# A minibinder against the strand edges of biphenyl 2,3-dioxygenase

The binder covers a patch of β-strands and loops on biphenyl 2,3-dioxygenase from Pseudomonadota, where exposed backbone and hydrophobic side chains lie among charged residues. All structures and outcomes described here are computed predictions, and none has been measured.

Target sequence: MYAIRTIFGLSALVFATTATAEGDLSRANVIDVAIELGSNDEGMYFSPDNYEFETGQAYRLILTNVDEIKHEVALNEMGERIFTRKIEASDVDGNLITEVKGSIREVEVGPGRTVEWFIVPVQTTDGPVEITCEIPGHYESGMHASVVIN

Starting binder: MLLEETDNYEIYEDDDGDIYVRVFPNVDPDEYVVVTIYDGDDDDGDSIKAYVEPDDPRDVYFRFYPGEGVSVEVEVRPRRR

Folding the sequences together gives this model.
């Protein structure tokens, strides 16, 4: 009797504190992840060309197209493993033009524009997966990057 | 106020004058919906384009701000796979 009471009391205290802190996205700041879309003498690129995310962490993907042509970010398999909180699209002067809610798999960003994609990864990847530009010829010119979700 | 409605999407205006495009979950696995957003002098065709997967069971909403010179084009395309 007394041993059960002691163990339960300790467990209840620890359980209450861990329950309030576990997976608390409201306490974590949104982590900004800049993704530059561009081209140079060597080809077309996402910069950086590899990404590592944590399940349960909120991110703001800042997609900036610094090129004179349009580019695309297709999430492919990553798209099945994230929750999109919202997407905000801005004109070249930085004015918000649209807010998107729902599940989106691909975004095309016009020259000089910025799209902000707010996500929370919810499922790990099984090894690296790939985000790509699917505009014809762009993948073959190097426009892809690797992603791991832990 | 409902402005346009199809089997795949509706366009409506709320009481504040904001324009929305609501894309429905598509029950046809052979289709997907593309929403193309233009601003300002958008006849150039350079804009932000978001692809909506038709097999996602959730609605997708695009909210547009009045006076931004924004226009939208909604297309239903056959799946490329």
């Amino acid at each position: 009797m007394y041993a059960i009471r002691t163990i339960f009391g300790l467990s209840a205290l620890v359980f209450a504190t861990t329950a309030t802190a576990e997976g608390d996205l409201s306490r974590a700041n949104v982590i900004d992840v800049a993704i530059e879309l561009g081209s140079n003498d060597e080809g077309m690129y996402f910069s950086p060309d590899n990404y590592e995310f944590e399940t349960g962490q909120a991110y703001r993907l800042i997609l900036t197209n610094v090129d004179e042509i349009k580019h695309e970010v297709a999430l492919n398999e990553m798209g099945e493993r994230i929750f999109t909180r919202k997407i905000e699209a801005s004109d070249v002067d930085g004015n918000l033009i649209t807010e998107v809610k729902g599940s989106i798999r691909e975004v095309e960003v016009g020259p000089g524009r910025t799209v902000e994609w707010f996500i929370v990864p919810v499922q790990t990847t099984d090894g690296p997966v790939e985000i790509t530009c699917e505009i014809p010829g762009h993948y073959e010119s190097g426009m892809h990057a690797s992603v791991v979700i832990n | 106020m409902l402005l346009e409605e199809t089997d795949n999407y509706e366009i409506y205006e709320d009481d504040d004058g904001d324009i929305y495009v609501r894309v429905f979950p598509n029950v046809d696995p052979d289709e997907y919906v593309v929403v193309t957003i233009y601003d300002g002098d958008d006849d150039d065709g350079d804009s932000i384009k978001a692809y909506v997967e038709p097999d996602d069971p959730r609605d997708v909403y695009f909210r547009f701000y009045p006076g931004e010179g924004v226009s939208v084009e909604v297309e239903v395309r056959p799946r490329r796979r």

The 81-residue binder pairs its strand 5 with target R105 to G110, and its strand 6 with target T98 to K101. Each step makes two swaps in the reference, the best binder so far, which is initially the starting design.

## The two paired strands and their flanking loops

After Y38R and D39R, predicted affinity is about the same. Binder D39 forms a salt bridge with target R113 but sits near the like-charged target D91; R39 bridges to D91 instead. Position 38, on strand 4, makes no steady contact either way. Trading one ion pair for another, while strand 5 loses some contact, apparently brings no net gain.

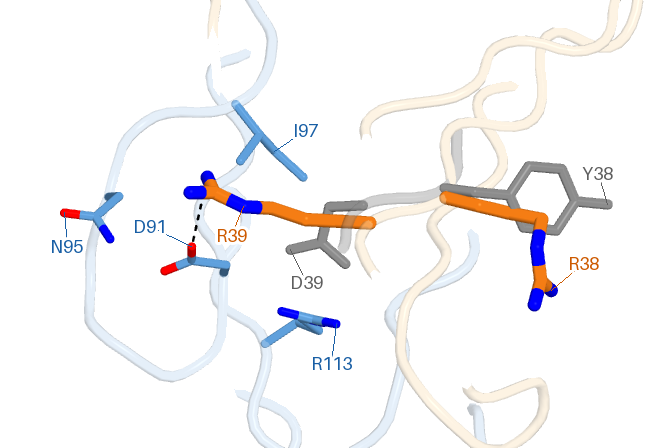
D39R and Y38R near target D91, I97 and R113, with old side chains gray, new ones orange and target residues blue. The close-ups each come from a single predicted structure, whose polar contacts are dashed; a bond that most other predictions lack is treated as absent in the text.

With S47D and R63N, engagement with the target likely fades. Binder S47 hydrogen-bonds to target G110, and binder R63 to target T98 and E99. These bonds involve backbone, and the variant cannot be placed reliably, so the contacts do not explain the decline.

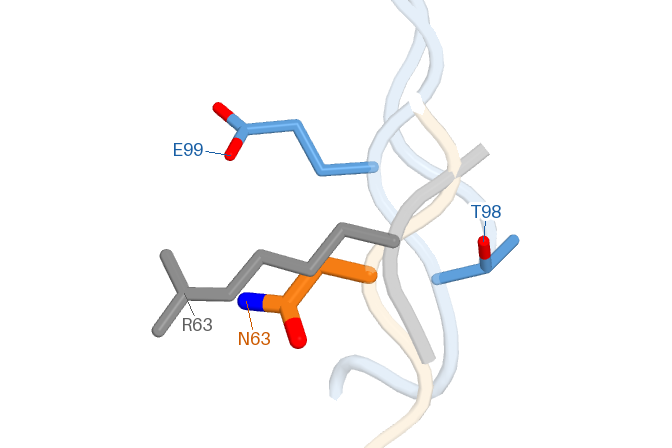
R63N beside target T98 and E99.

In silico, the I48R and R58V variant falls far below the reference in affinity. Binder I48 normally rests against target A89 and V115, while loop residue R58 hydrogen-bonds to target S103. No dependable pose emerges. Forcing a charge into a hydrophobic contact is a plausible cause, although neither swap is isolated.

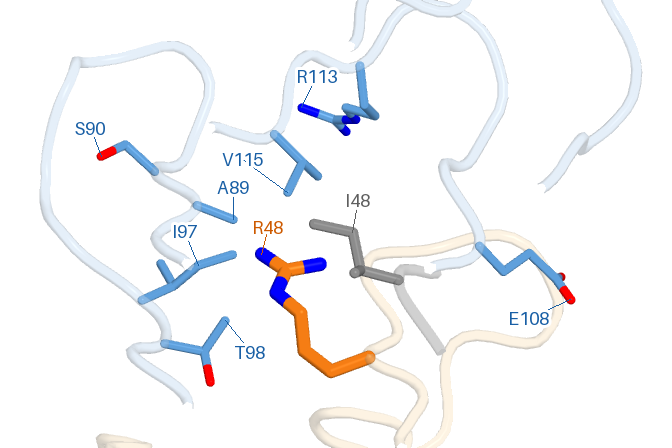
I48R among target A89, I97, R113 and V115.

After I48T and F62L, modelled affinity is lower. The binder docks differently, with T48 meeting target I104 and the backbone of R105 in place of A89 and V115. On strand 6, L62 retains the phenylalanine's contact with target V100. The smaller side chains may hold the original arrangement less well.

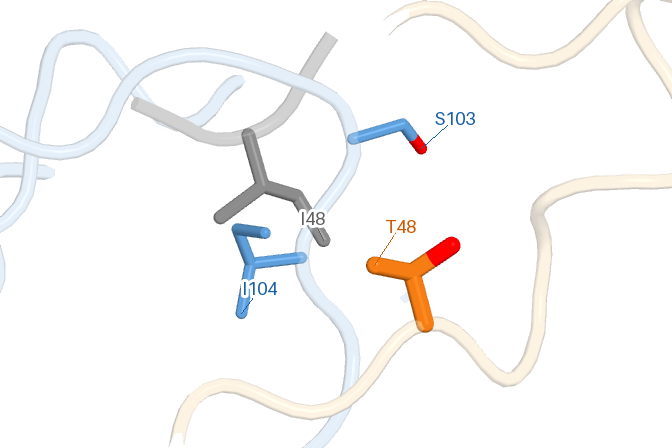
I48T near target S103 and I104, with the old binder laid onto the new pose.

The D39N and Y65D variant's engagement likely fades sharply. Binder Y65, in the loop after strand 6, lies across target L96, I97 and T98, a surface that a short, charged aspartate would cover poorly. The variant's pose is uncertain, but since position 39 tolerates arginine, losing the tyrosine is the likelier cause.

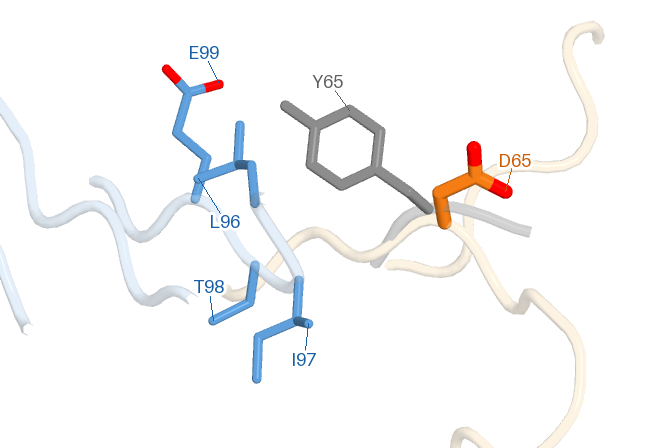
Y65D against target L96 to E99, with the variant laid onto the earlier pose.

## Strand 5 and the approach to strand 6

With A50G and Y51H, computed affinity is on par with the reference. Binder G50 only grazes target I104, which alanine packs against. Binder H51 leans on target R105, giving up the tyrosine's packing on E106 and its backbone bonds to both. The contacts leave this tolerance unexplained.

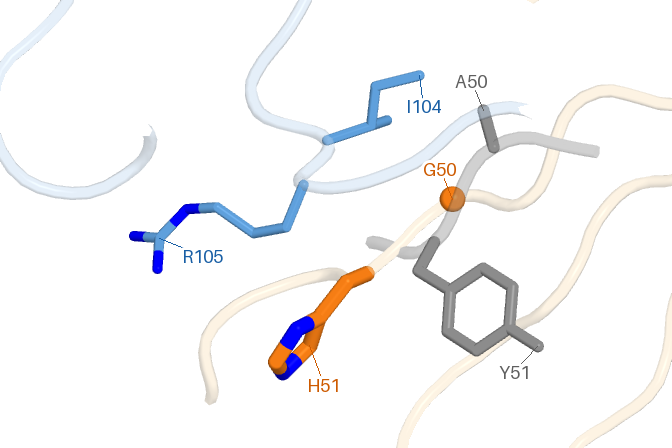
Y51H and A50G near target I104 and R105, with the old binder laid onto the new pose.

After I48N and D59Y, expected affinity is about the same. Binder N48 leaves target A89 and V115 and merely brushes S103, while binder position 59 loses its faint contact with target K101 and G102. The pose is different, so this does not show that asparagine suits the original hydrophobic site.

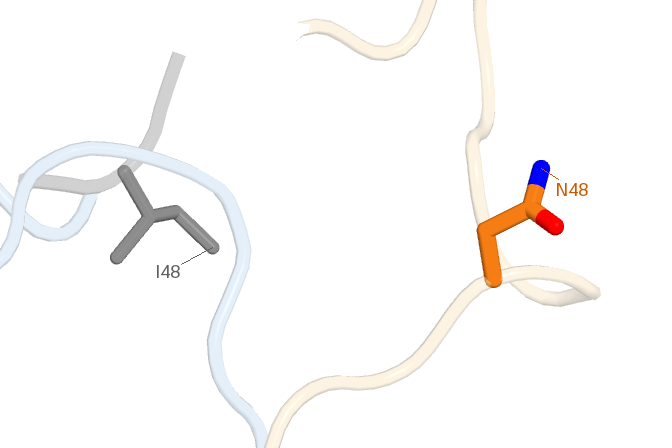
I48N, with the old binder laid onto the new pose and no target residue close enough to draw.

The K49Y and V60M variant's engagement likely weakens. Tyrosine cannot make the salt bridge from binder K49 to target E108, and methionine adds length where binder V60 fits against target G102. Either could matter, but there is no reliable pose to distinguish them.

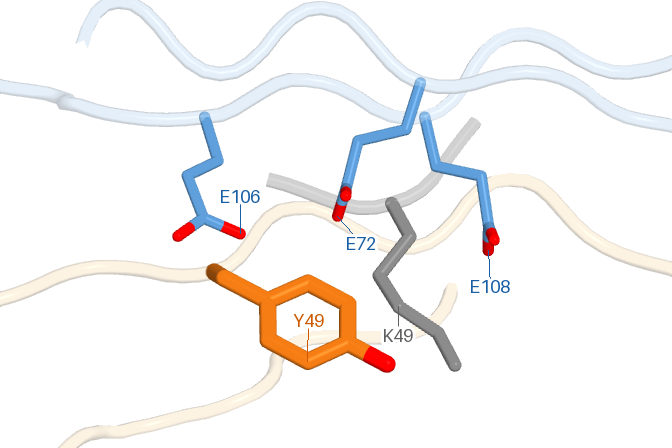
K49Y near target E72, E106 and E108, with the variant laid onto the earlier pose.

With Y51I and V60Y, computed affinity declines relative to the reference. The swaps remove the ring lying on target E106 and add one beside target G102. Placement is again uncertain, although a second decline with a larger residue at binder position 60 suggests limited room there.

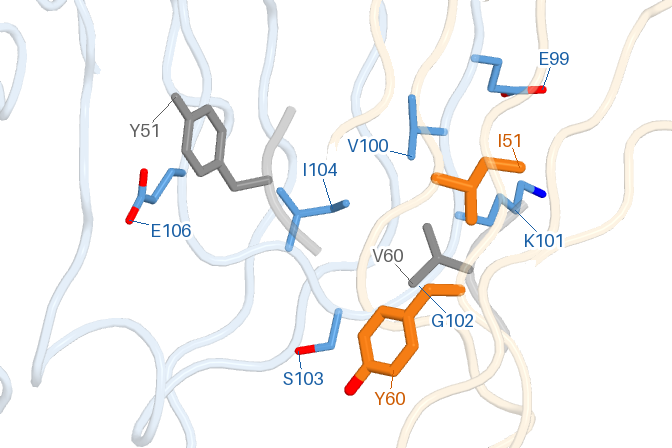
V60Y and Y51I near target G102, I104 and E106, with the variant laid onto the earlier pose.

After I48N and K49R, predicted affinity is lower. Arginine preserves the positive charge facing target E108, whereas asparagine is a poor partner for target A89 and V115. The earlier I48N variant holds its rank in another pose, but this one finds no convincing arrangement, so the accompanying swap seems to matter. The starting design remains the reference.

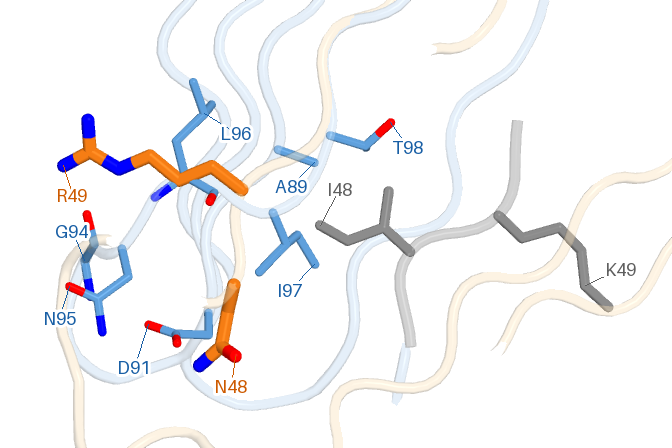
I48N and K49R with target A89, D91 and I97, the variant laid onto the earlier pose.

## Strand 6 and the surrounding loops

The D46V and Y61T variant's engagement likely intensifies. Binder D46 scarcely reaches target R113, but in a shifted pose both V46 and binder D44 make backbone hydrogen bonds with it. On strand 6, T61 keeps the backbone pairing with target K101. Binder Y51 gains a hydrogen bond to target E72, while binder Y65 slips off target T98. Removing a charge from the binder's acidic loop may help it settle, though the two swaps cannot be separated. Both are carried forward in the new reference.

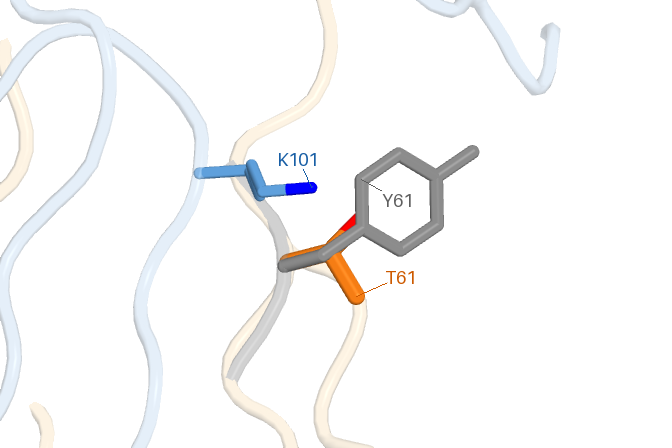
Y61T beside target K101.

In silico, F64I and G67K improve affinity greatly over that reference. Binder K67 forms a salt bridge with target D91, where glycine has no lasting contact. At the end of strand 6, I64 only skims target I97 and T98, whereas phenylalanine packs against T98. Binder V70 now meets target I97, binder D44 meets target P111, and binder V46 exchanges its bond to target R113 for backbone pairing with G110. The gain may reflect this broader fit as well as the new charge. This variant becomes the reference.

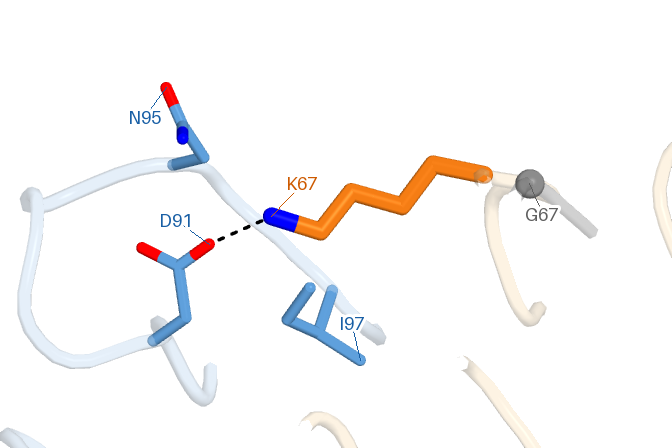
G67K near target D91, N95 and I97.

After R58E and K67L, modelled affinity is about the same. Binder E58 loses the hydrogen bond to target S103, and binder L67 replaces the salt bridge with glancing contacts along target N95 to I97. Neither polar interaction appears essential, which cautions against crediting the previous gain to the lysine's charge alone. The reference is unchanged.

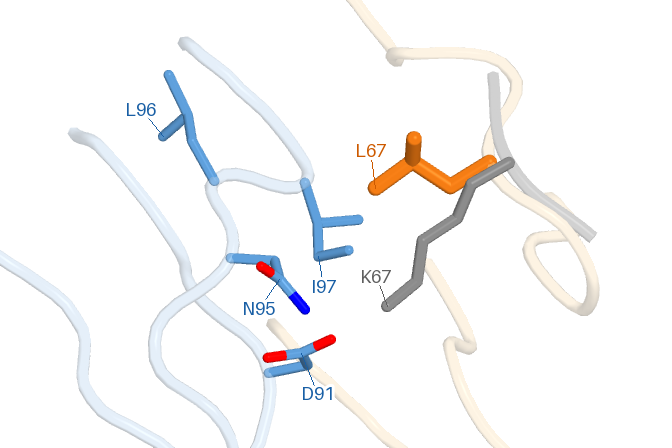
K67L near target D91, N95, L96 and I97.

With F62I and R63P, engagement likely drops steeply. Binder I62 still touches target V100, and a backbone bond to target T98 survives at P63. Proline, however, has no amide hydrogen, and the pairing with target E99 disappears. The pose shifts, and binder loop contacts with target D91, G110 and P111 are lost. Disruption of strand 6 by proline is the most plausible reading.

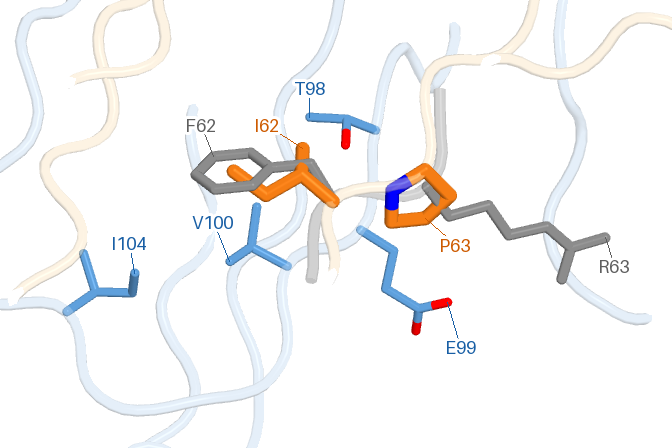
R63P and F62I near target T98, E99, V100 and I104.

## Strand 4, the acidic loop and the binder's tail

With I37L and R81Y, computed affinity is level with the reference. On strand 4, L37 keeps the contact with target T98 and adds I97. Binder Y81 removes a positive charge near target R105 but makes no steady contact. Neither swap is retained.

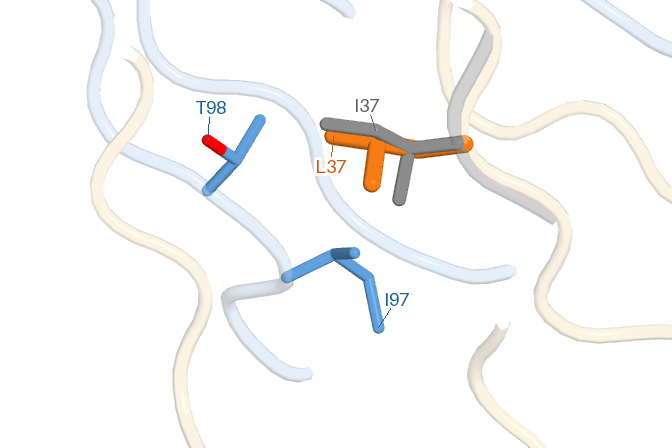
I37L against target I97 and T98.

After D44N and R80E, predicted affinity is essentially unchanged. Binder N44 stays against target P111 and adds a backbone hydrogen bond with R113, while binder position 80 loses a marginal contact with target E106. These peripheral changes appear to matter little, and the reference stands.

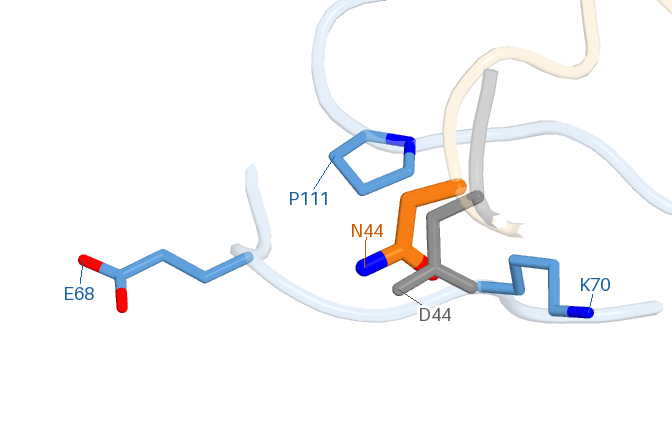
D44N near target E68, K70 and P111, with the old binder laid onto the new pose.

## The interface as a whole

The best design carries D46V, Y61T, F64I and G67K. It is predicted to bind far better than the start, with a confidently modelled interface.

Its sequence: MLLEETDNYEIYEDDDGDIYVRVFPNVDPDEYVVVTIYDGDDDDGVSIKAYVEPDDPRDVTFRIYPKEGVSVEVEVRPRRR

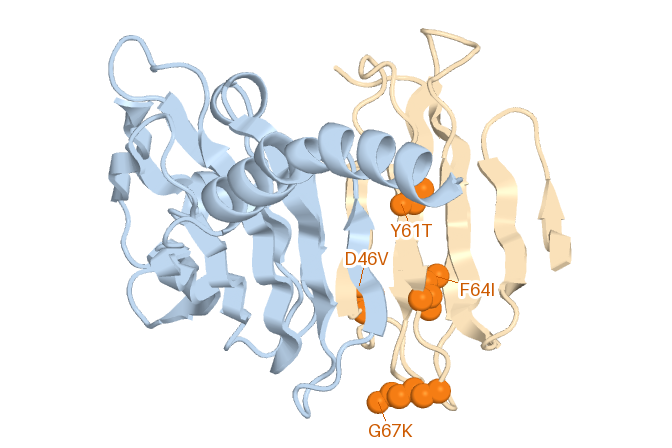
The final complex, with the target pale blue, the binder pale orange and side chains that differ from the start as orange spheres.

The predictions favor a binder that pairs backbone with both target edges, through positions 46, 49, 51 and 53 on one side and 61, 63 and 65 on the other. In this pose they favor a hydrophobic residue at binder 48 against target A89, V107 and V115, a compact one at 60 against target G102, and aromatic rings at 62 and 65 over target V100 and L96 to E99. Lysine at 49 is also worth keeping. The preferred combinations are valine at 46 with threonine at 61, and isoleucine at 64 with lysine at 67, although that charge seems dispensable.

Because every swap comes with a partner, the warnings are inferences. The strongest are against arginine at binder 48, aspartate at 65 and proline at 63, with a milder one against extra bulk at 60. Binder positions 37 to 39, 44, 80 and 81 appear more forgiving.